# Substitutions in a minibinder against a phage tail assembly chaperone

The target is a phage tail assembly chaperone from Emergencia timonensis, or possibly one domain of it.

Target sequence: MDDKKKTDLTGLNTSAYEPEAQKKDAEYDLLTALLETAEFKNSEDAITEIDIKRNGRYMFTLHLHPISDADTRRIRKKATTYMPNPNNRKLPPVEKEFNSAKFNSLLIYTASTDEDRKKVWGNRQLMDKLDVTEPWETVDHLLLFGEKMDICDRIMESSGMGEDEESASPEEYVKN

Starting binder: MEKLKKLFEEVESGKAEFGFALFLFQRAFYKLSKKGEMPITVEEFKNLTDKEQLEAFRKWLKEQ

All structures and changes in binding described here come from prediction, not from experiment.

## Threonine in place of Glu17, serine in place of Tyr30

What follows from putting threonine in place of the binder's Glu17, in a loop, and serine in place of Tyr30, in helix 2? The candidate is expected to be a weaker binder than the starting design, which remains the baseline. Neither can be placed reliably on the target, so contacts offer no explanation, and the effects of the two substitutions cannot be separated.

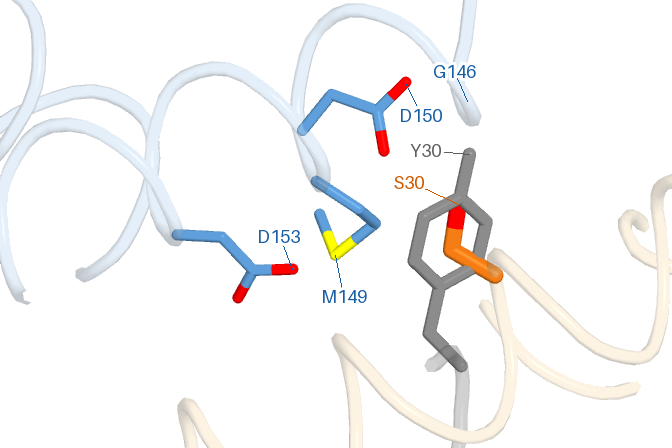
Serine in place of Tyr30, with the old side chain gray, the new one orange, and the target's Gly146, Met149, Asp150 and Asp153 blue. In every panel, a dashed line is a polar contact in that particular model; the text follows the consensus of the predictions, so the two can differ.

## Phenylalanine in place of Gly19

How does the binder fare with phenylalanine in place of Gly19, in helix 2? It is expected to be a weaker binder, so glycine stays. A large ring now stands where there was no side chain, but the binding position is too uncertain to show what it meets.

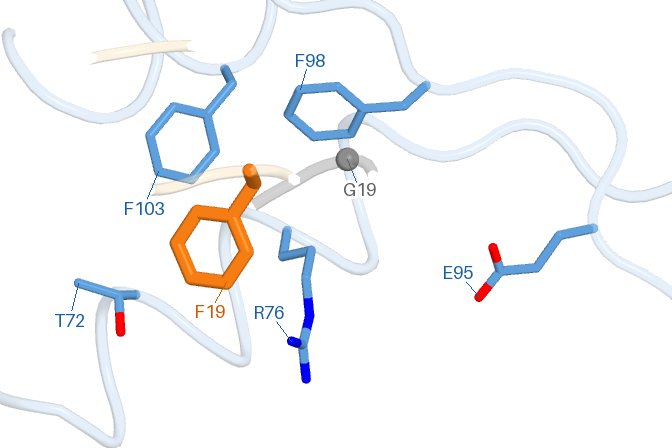
Phenylalanine in place of Gly19, with the target's Arg76, Glu95, Phe98 and Phe103.

## Alanine in place of Lys46

What does alanine in place of Lys46 do in helix 3? Predicted binding is about the same, and the baseline stands. With or without this long, positive side chain, the binder has no dependable placement.

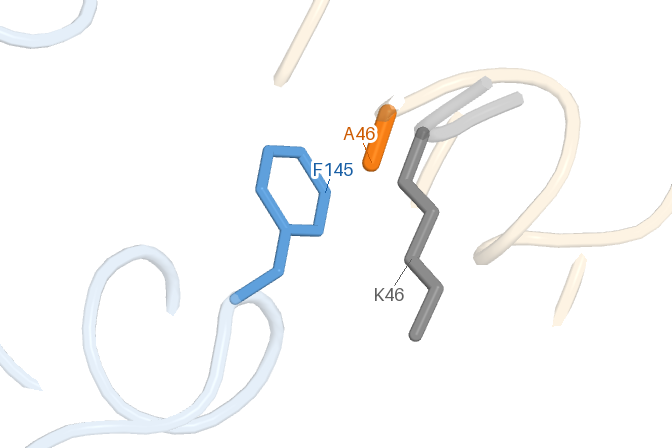
Alanine in place of Lys46, with the target's Phe145.

## Phenylalanine in place of Arg27

What happens with phenylalanine in place of Arg27, in helix 2? A weaker binder is expected, and the substitution is dropped. Trading a positive charge for an aromatic ring leaves the placement unresolved, so no contact can be blamed.

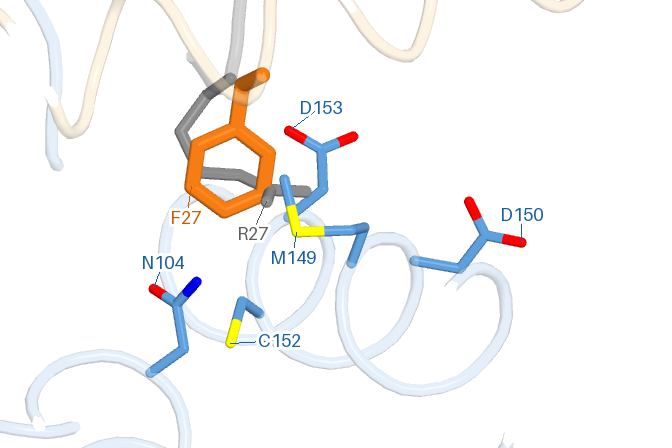
Phenylalanine in place of Arg27, with the target's Met149, Asp150, Cys152 and Asp153.

## Isoleucine in place of Arg27

And with isoleucine in place of Arg27? This candidate is expected to be a stronger binder and becomes the baseline. The design now has a credible position on the target, with Ile27 resting against the target's Met149, Cys152 and Asp153. Since phenylalanine is also hydrophobic, the inference is that size and shape matter: a compact side chain may fit this helical surface where a long or bulky one does not.

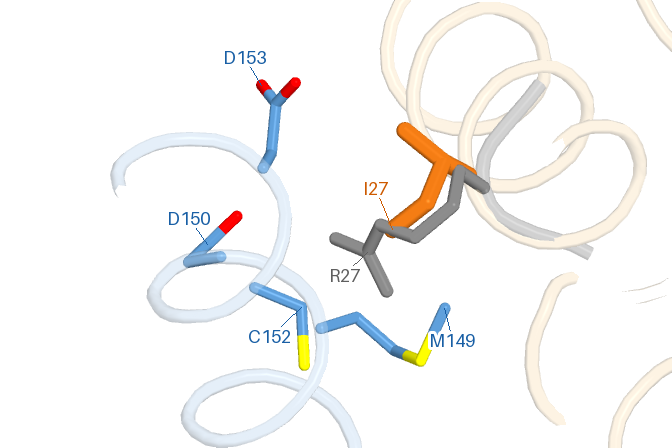
Isoleucine in place of Arg27, with the target's Met149, Cys152 and Asp153.

## Arginine in place of Leu24

What is the effect of arginine in place of Leu24, also in helix 2? The candidate is expected to bind about as well as the baseline, and leucine stays. Leucine only grazes the target's Met156, whereas arginine donates a hydrogen bond to the backbone of Met161 in a target loop. An exposed bond competes with water, which may be why it adds so little.

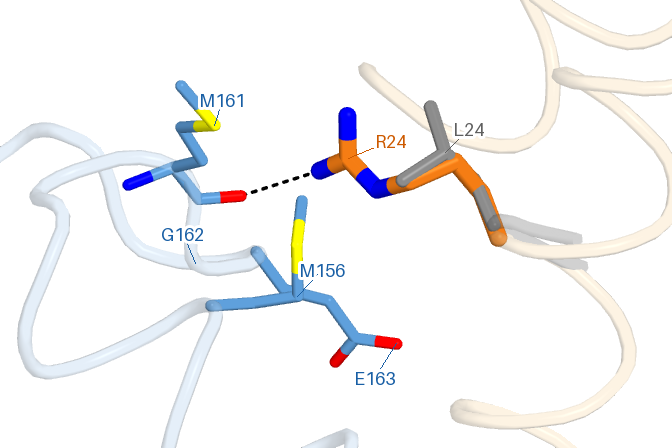
Arginine in place of Leu24, with the target's Met156, Met161 and Glu163.

## Valine in place of Tyr30

Where does valine in place of Tyr30 lead? It is expected to give a stronger binder and is carried forward. Tyrosine lies against the target's Gly146, Met149 and Asp150, with hydrogen bonds to Asp150 and the Gly146 backbone. Valine gives up those bonds and nestles against Phe145, Gly146 and Met149.

The whole binder shifts. Its Phe23 gains the target's Met149, its Gln26 bonds to Asn104, and its Phe20 moves from Phe103 to Met156, while Ile27 loses Cys152 and Lys31 stops pressing against Asp153. A small hydrophobic side chain plausibly lets helix 2 seat better, which could outweigh the lost bonds.

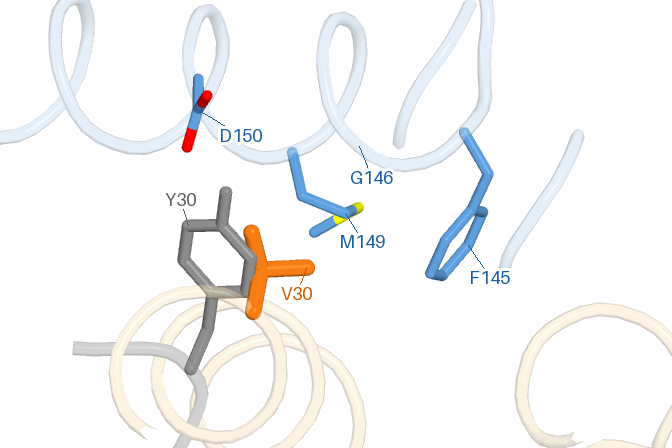
Valine in place of Tyr30, with the target's Phe145, Gly146, Met149 and Asp150.

## Methionine in place of Lys31

What about methionine in place of Lys31, the next residue in helix 2? The result is expected to be a weaker binder, so lysine is retained. Lysine forms a salt bridge with the target's Asp153. Methionine instead touches Glu171 and Val174 near the end of the target chain, while the binder's Leu4 gains Tyr173 and its Ile27 gains Met149 and Cys152. The added packing apparently cannot replace a charge pair on this acidic surface.

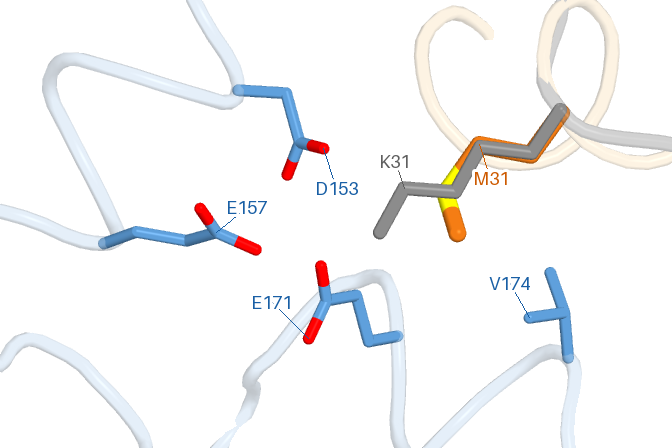
Methionine in place of Lys31, with the target's Asp153, Glu171 and Val174.

## Leucine in place of Gly19

How does leucine in place of Gly19 compare with the baseline? It is expected to make a weaker binder and is not kept. The glycine backbone forms a hydrogen bond with the target's Glu95. Leucine exchanges this for contact with Phe98, and the binder's Phe20 loses Met156. A side chain here may hold the start of helix 2 away from the target's strands.

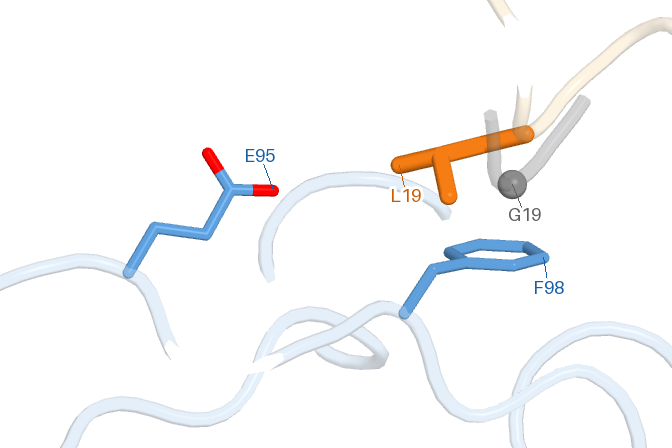
Leucine in place of Gly19, with the target's Glu95 and Phe98.

## Tyrosine in place of Leu4, arginine in place of Leu24

What comes of tyrosine in place of Leu4, in helix 1, together with arginine in place of Leu24? The candidate is expected to be a stronger binder, and both substitutions join the baseline. Neither leucine has a lasting contact with the target. Tyr4 brushes the target's Glu163, while Arg24 bonds to the Met161 backbone and forms a salt bridge with Glu166. The binder's Gly19 loses its bond to Glu95, and its Phe20 leaves Met156.

A positive charge suits this acidic stretch of the target. However, Arg24 alone made little difference on an earlier baseline and Tyr4 is never tried alone, so the credit belongs to the pair.

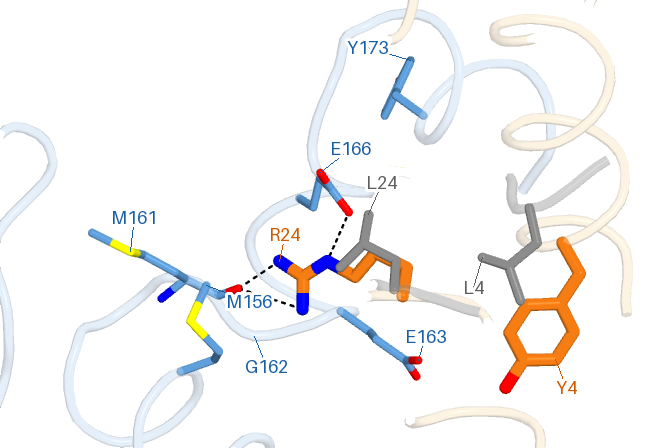
Tyrosine in place of Leu4 and arginine in place of Leu24, with the target's Met161, Glu163 and Glu166.

## Glutamine in place of Arg24, arginine in place of Ile27

What if the binder has glutamine in place of Arg24 and arginine in place of Ile27? It is expected to be a much weaker binder, and the baseline is unchanged. Gln24 keeps no steady contact, losing the links to the target's Met161 and Glu166. Arg27 touches Asp153, as isoleucine does, but adds a salt bridge to it and contact with Met156. The binder's Lys3 also gains Glu165. A new salt bridge is evidently no guarantee of improvement, although the loss cannot be assigned to either substitution alone.

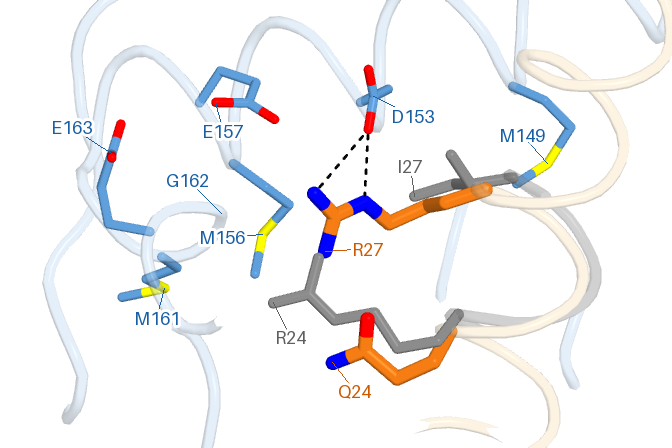
Glutamine in place of Arg24 and arginine in place of Ile27, with the target's Asp153, Met156 and Met161.

## Alanine in place of Lys46, on the current baseline

What does alanine in place of Lys46 do in the present design? This time a stronger binder is expected, and alanine is adopted. Both side chains touch the target's Phe145, but with alanine the binder's Gln26 reaches that ring too. Trimming the lysine may allow a closer fit around it. The earlier neutral result suggests that this helps only once the binder is well seated.

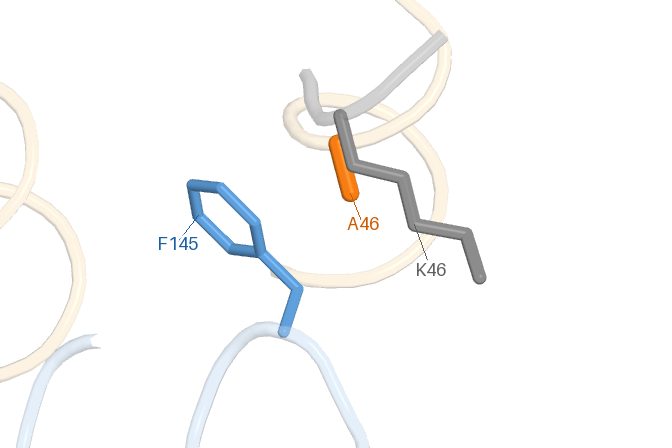
Alanine in place of Lys46, with the target's Phe145.

## Aspartate in place of Glu17

How does the loop respond to aspartate in place of Glu17? The candidate is expected to be a stronger binder and takes over as the baseline. Both acids form a salt bridge with the target's Arg76 and sit near the like charge of Glu95, though the shorter aspartate no longer lies along Arg76. The binder's Phe20 regains Phe103, while its Tyr4 loses a hydrogen bond to Glu163. The shorter chain may hold the same charge pair with less flexibility, but the contacts do not settle the cause.

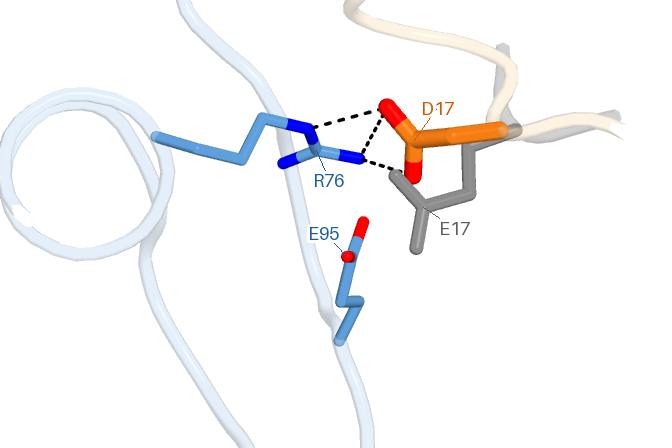
Aspartate in place of Glu17, with the target's Arg76 and Glu95.

## Isoleucine in place of Gly19

What results from isoleucine in place of Gly19? The design is expected to be a weaker binder, so glycine remains. Glycine only skims the target's Arg76 and Phe98, whereas isoleucine presses against both. The binder's Phe18 loses Phe98, although its Val42 gains Phe145. With phenylalanine and leucine also unfavorable, the likely reading is that this position has little room for bulk.

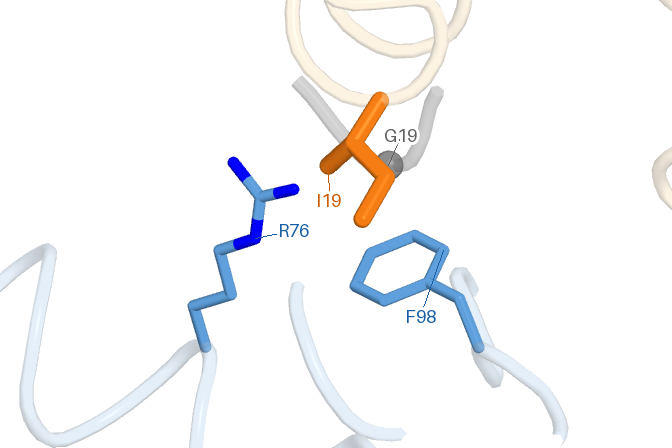
Isoleucine in place of Gly19, with the target's Arg76 and Phe98.

## Valine in place of Asp50

What is the outcome of valine in place of Asp50, in helix 4? A much weaker binder is expected, and aspartate is kept. Aspartate sits against the target's Ser100 and hydrogen-bonds to both its side chain and its backbone. Valine's side chain cannot form such bonds and makes no lasting contact. The binder's Gln26 also loses Ser100, Asn104 and Phe145, while its Leu22 gains Phe98 and its Val42 gains Phe145. Asp50 appears to anchor a wider polar network.

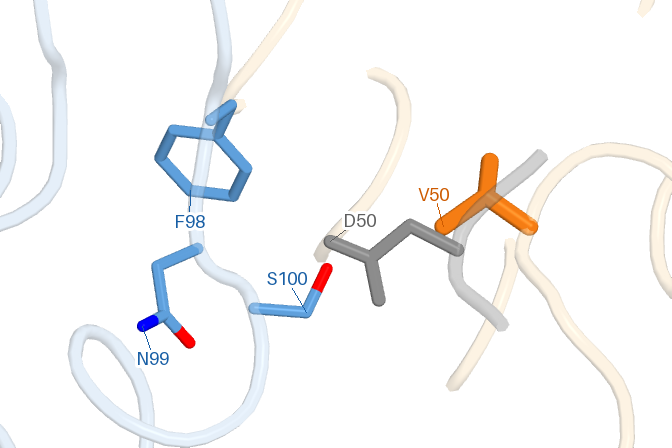
Valine in place of Asp50, with the target's Phe98, Asn99 and Ser100.

## Glutamate in place of Asp50

And with glutamate in place of Asp50? The candidate is expected to be neither a stronger nor a weaker binder to any clear degree, so the baseline stays. Glutamate reproduces aspartate's packing and hydrogen bonds at the target's Ser100. The carboxylate seems to matter more than the length of the chain carrying it.

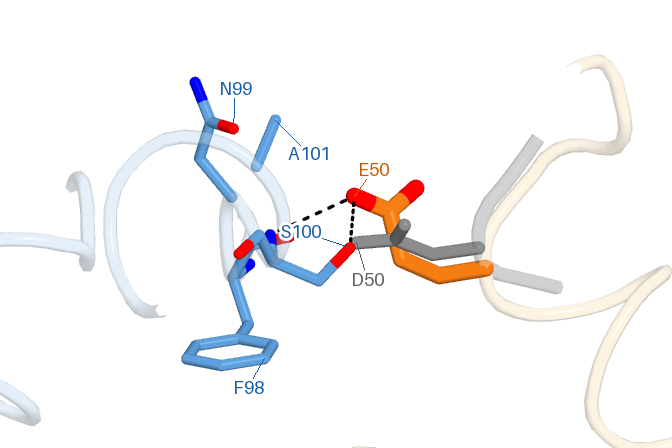
Glutamate in place of Asp50, with the target's Asn99, Ser100 and Ala101.

## The resulting design

The best design carries Tyr4, Asp17, Arg24, Ile27, Val30 and Ala46. It is expected to be a much stronger binder than the start, and its interface is predicted with confidence.

Final binder: MEKYKKLFEEVESGKADFGFALFRFQIAFVKLSKKGEMPITVEEFANLTDKEQLEAFRKWLKEQ

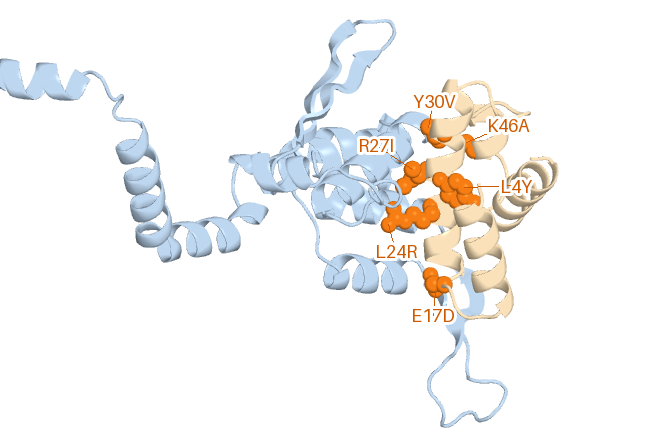
The whole final complex, with the target pale blue, the binder pale orange and the side chains that differ from the start as orange spheres.

## What this target wants from a binder

The predictions favor a hydrophobic face on binder helix 2. Phe23 sits centrally, against the target's Phe103, Asn104, Leu107, Met149, Cys152 and Met156, while the binder's Phe18 and Phe20 meet Phe98 and Phe103. These rings are never varied, so their role is inferred from structure alone. Compact, branched hydrophobic side chains are preferred at binder positions 27 and 30, and alanine at 46, which joins Phe45 against the target's Phe145.

Around this core, the predictions favor an acid at binder position 50 for the target's Ser100, alongside Gln26, which bonds to Ser100 and Asn104. Aspartate at 17 suits the target's Arg76. The binder's Lys31, Lys34 and Lys3 pair with Asp153, Asp150 and Asp164, respectively, though only Lys31 is tested. Arg24, favored together with Tyr4, reaches the target loop at Met161 and Glu163.

The predictions argue against bulk at binder position 19, phenylalanine or arginine at 27, and hydrophobic replacements for the charges at 31 and 50, even when such changes create new contacts.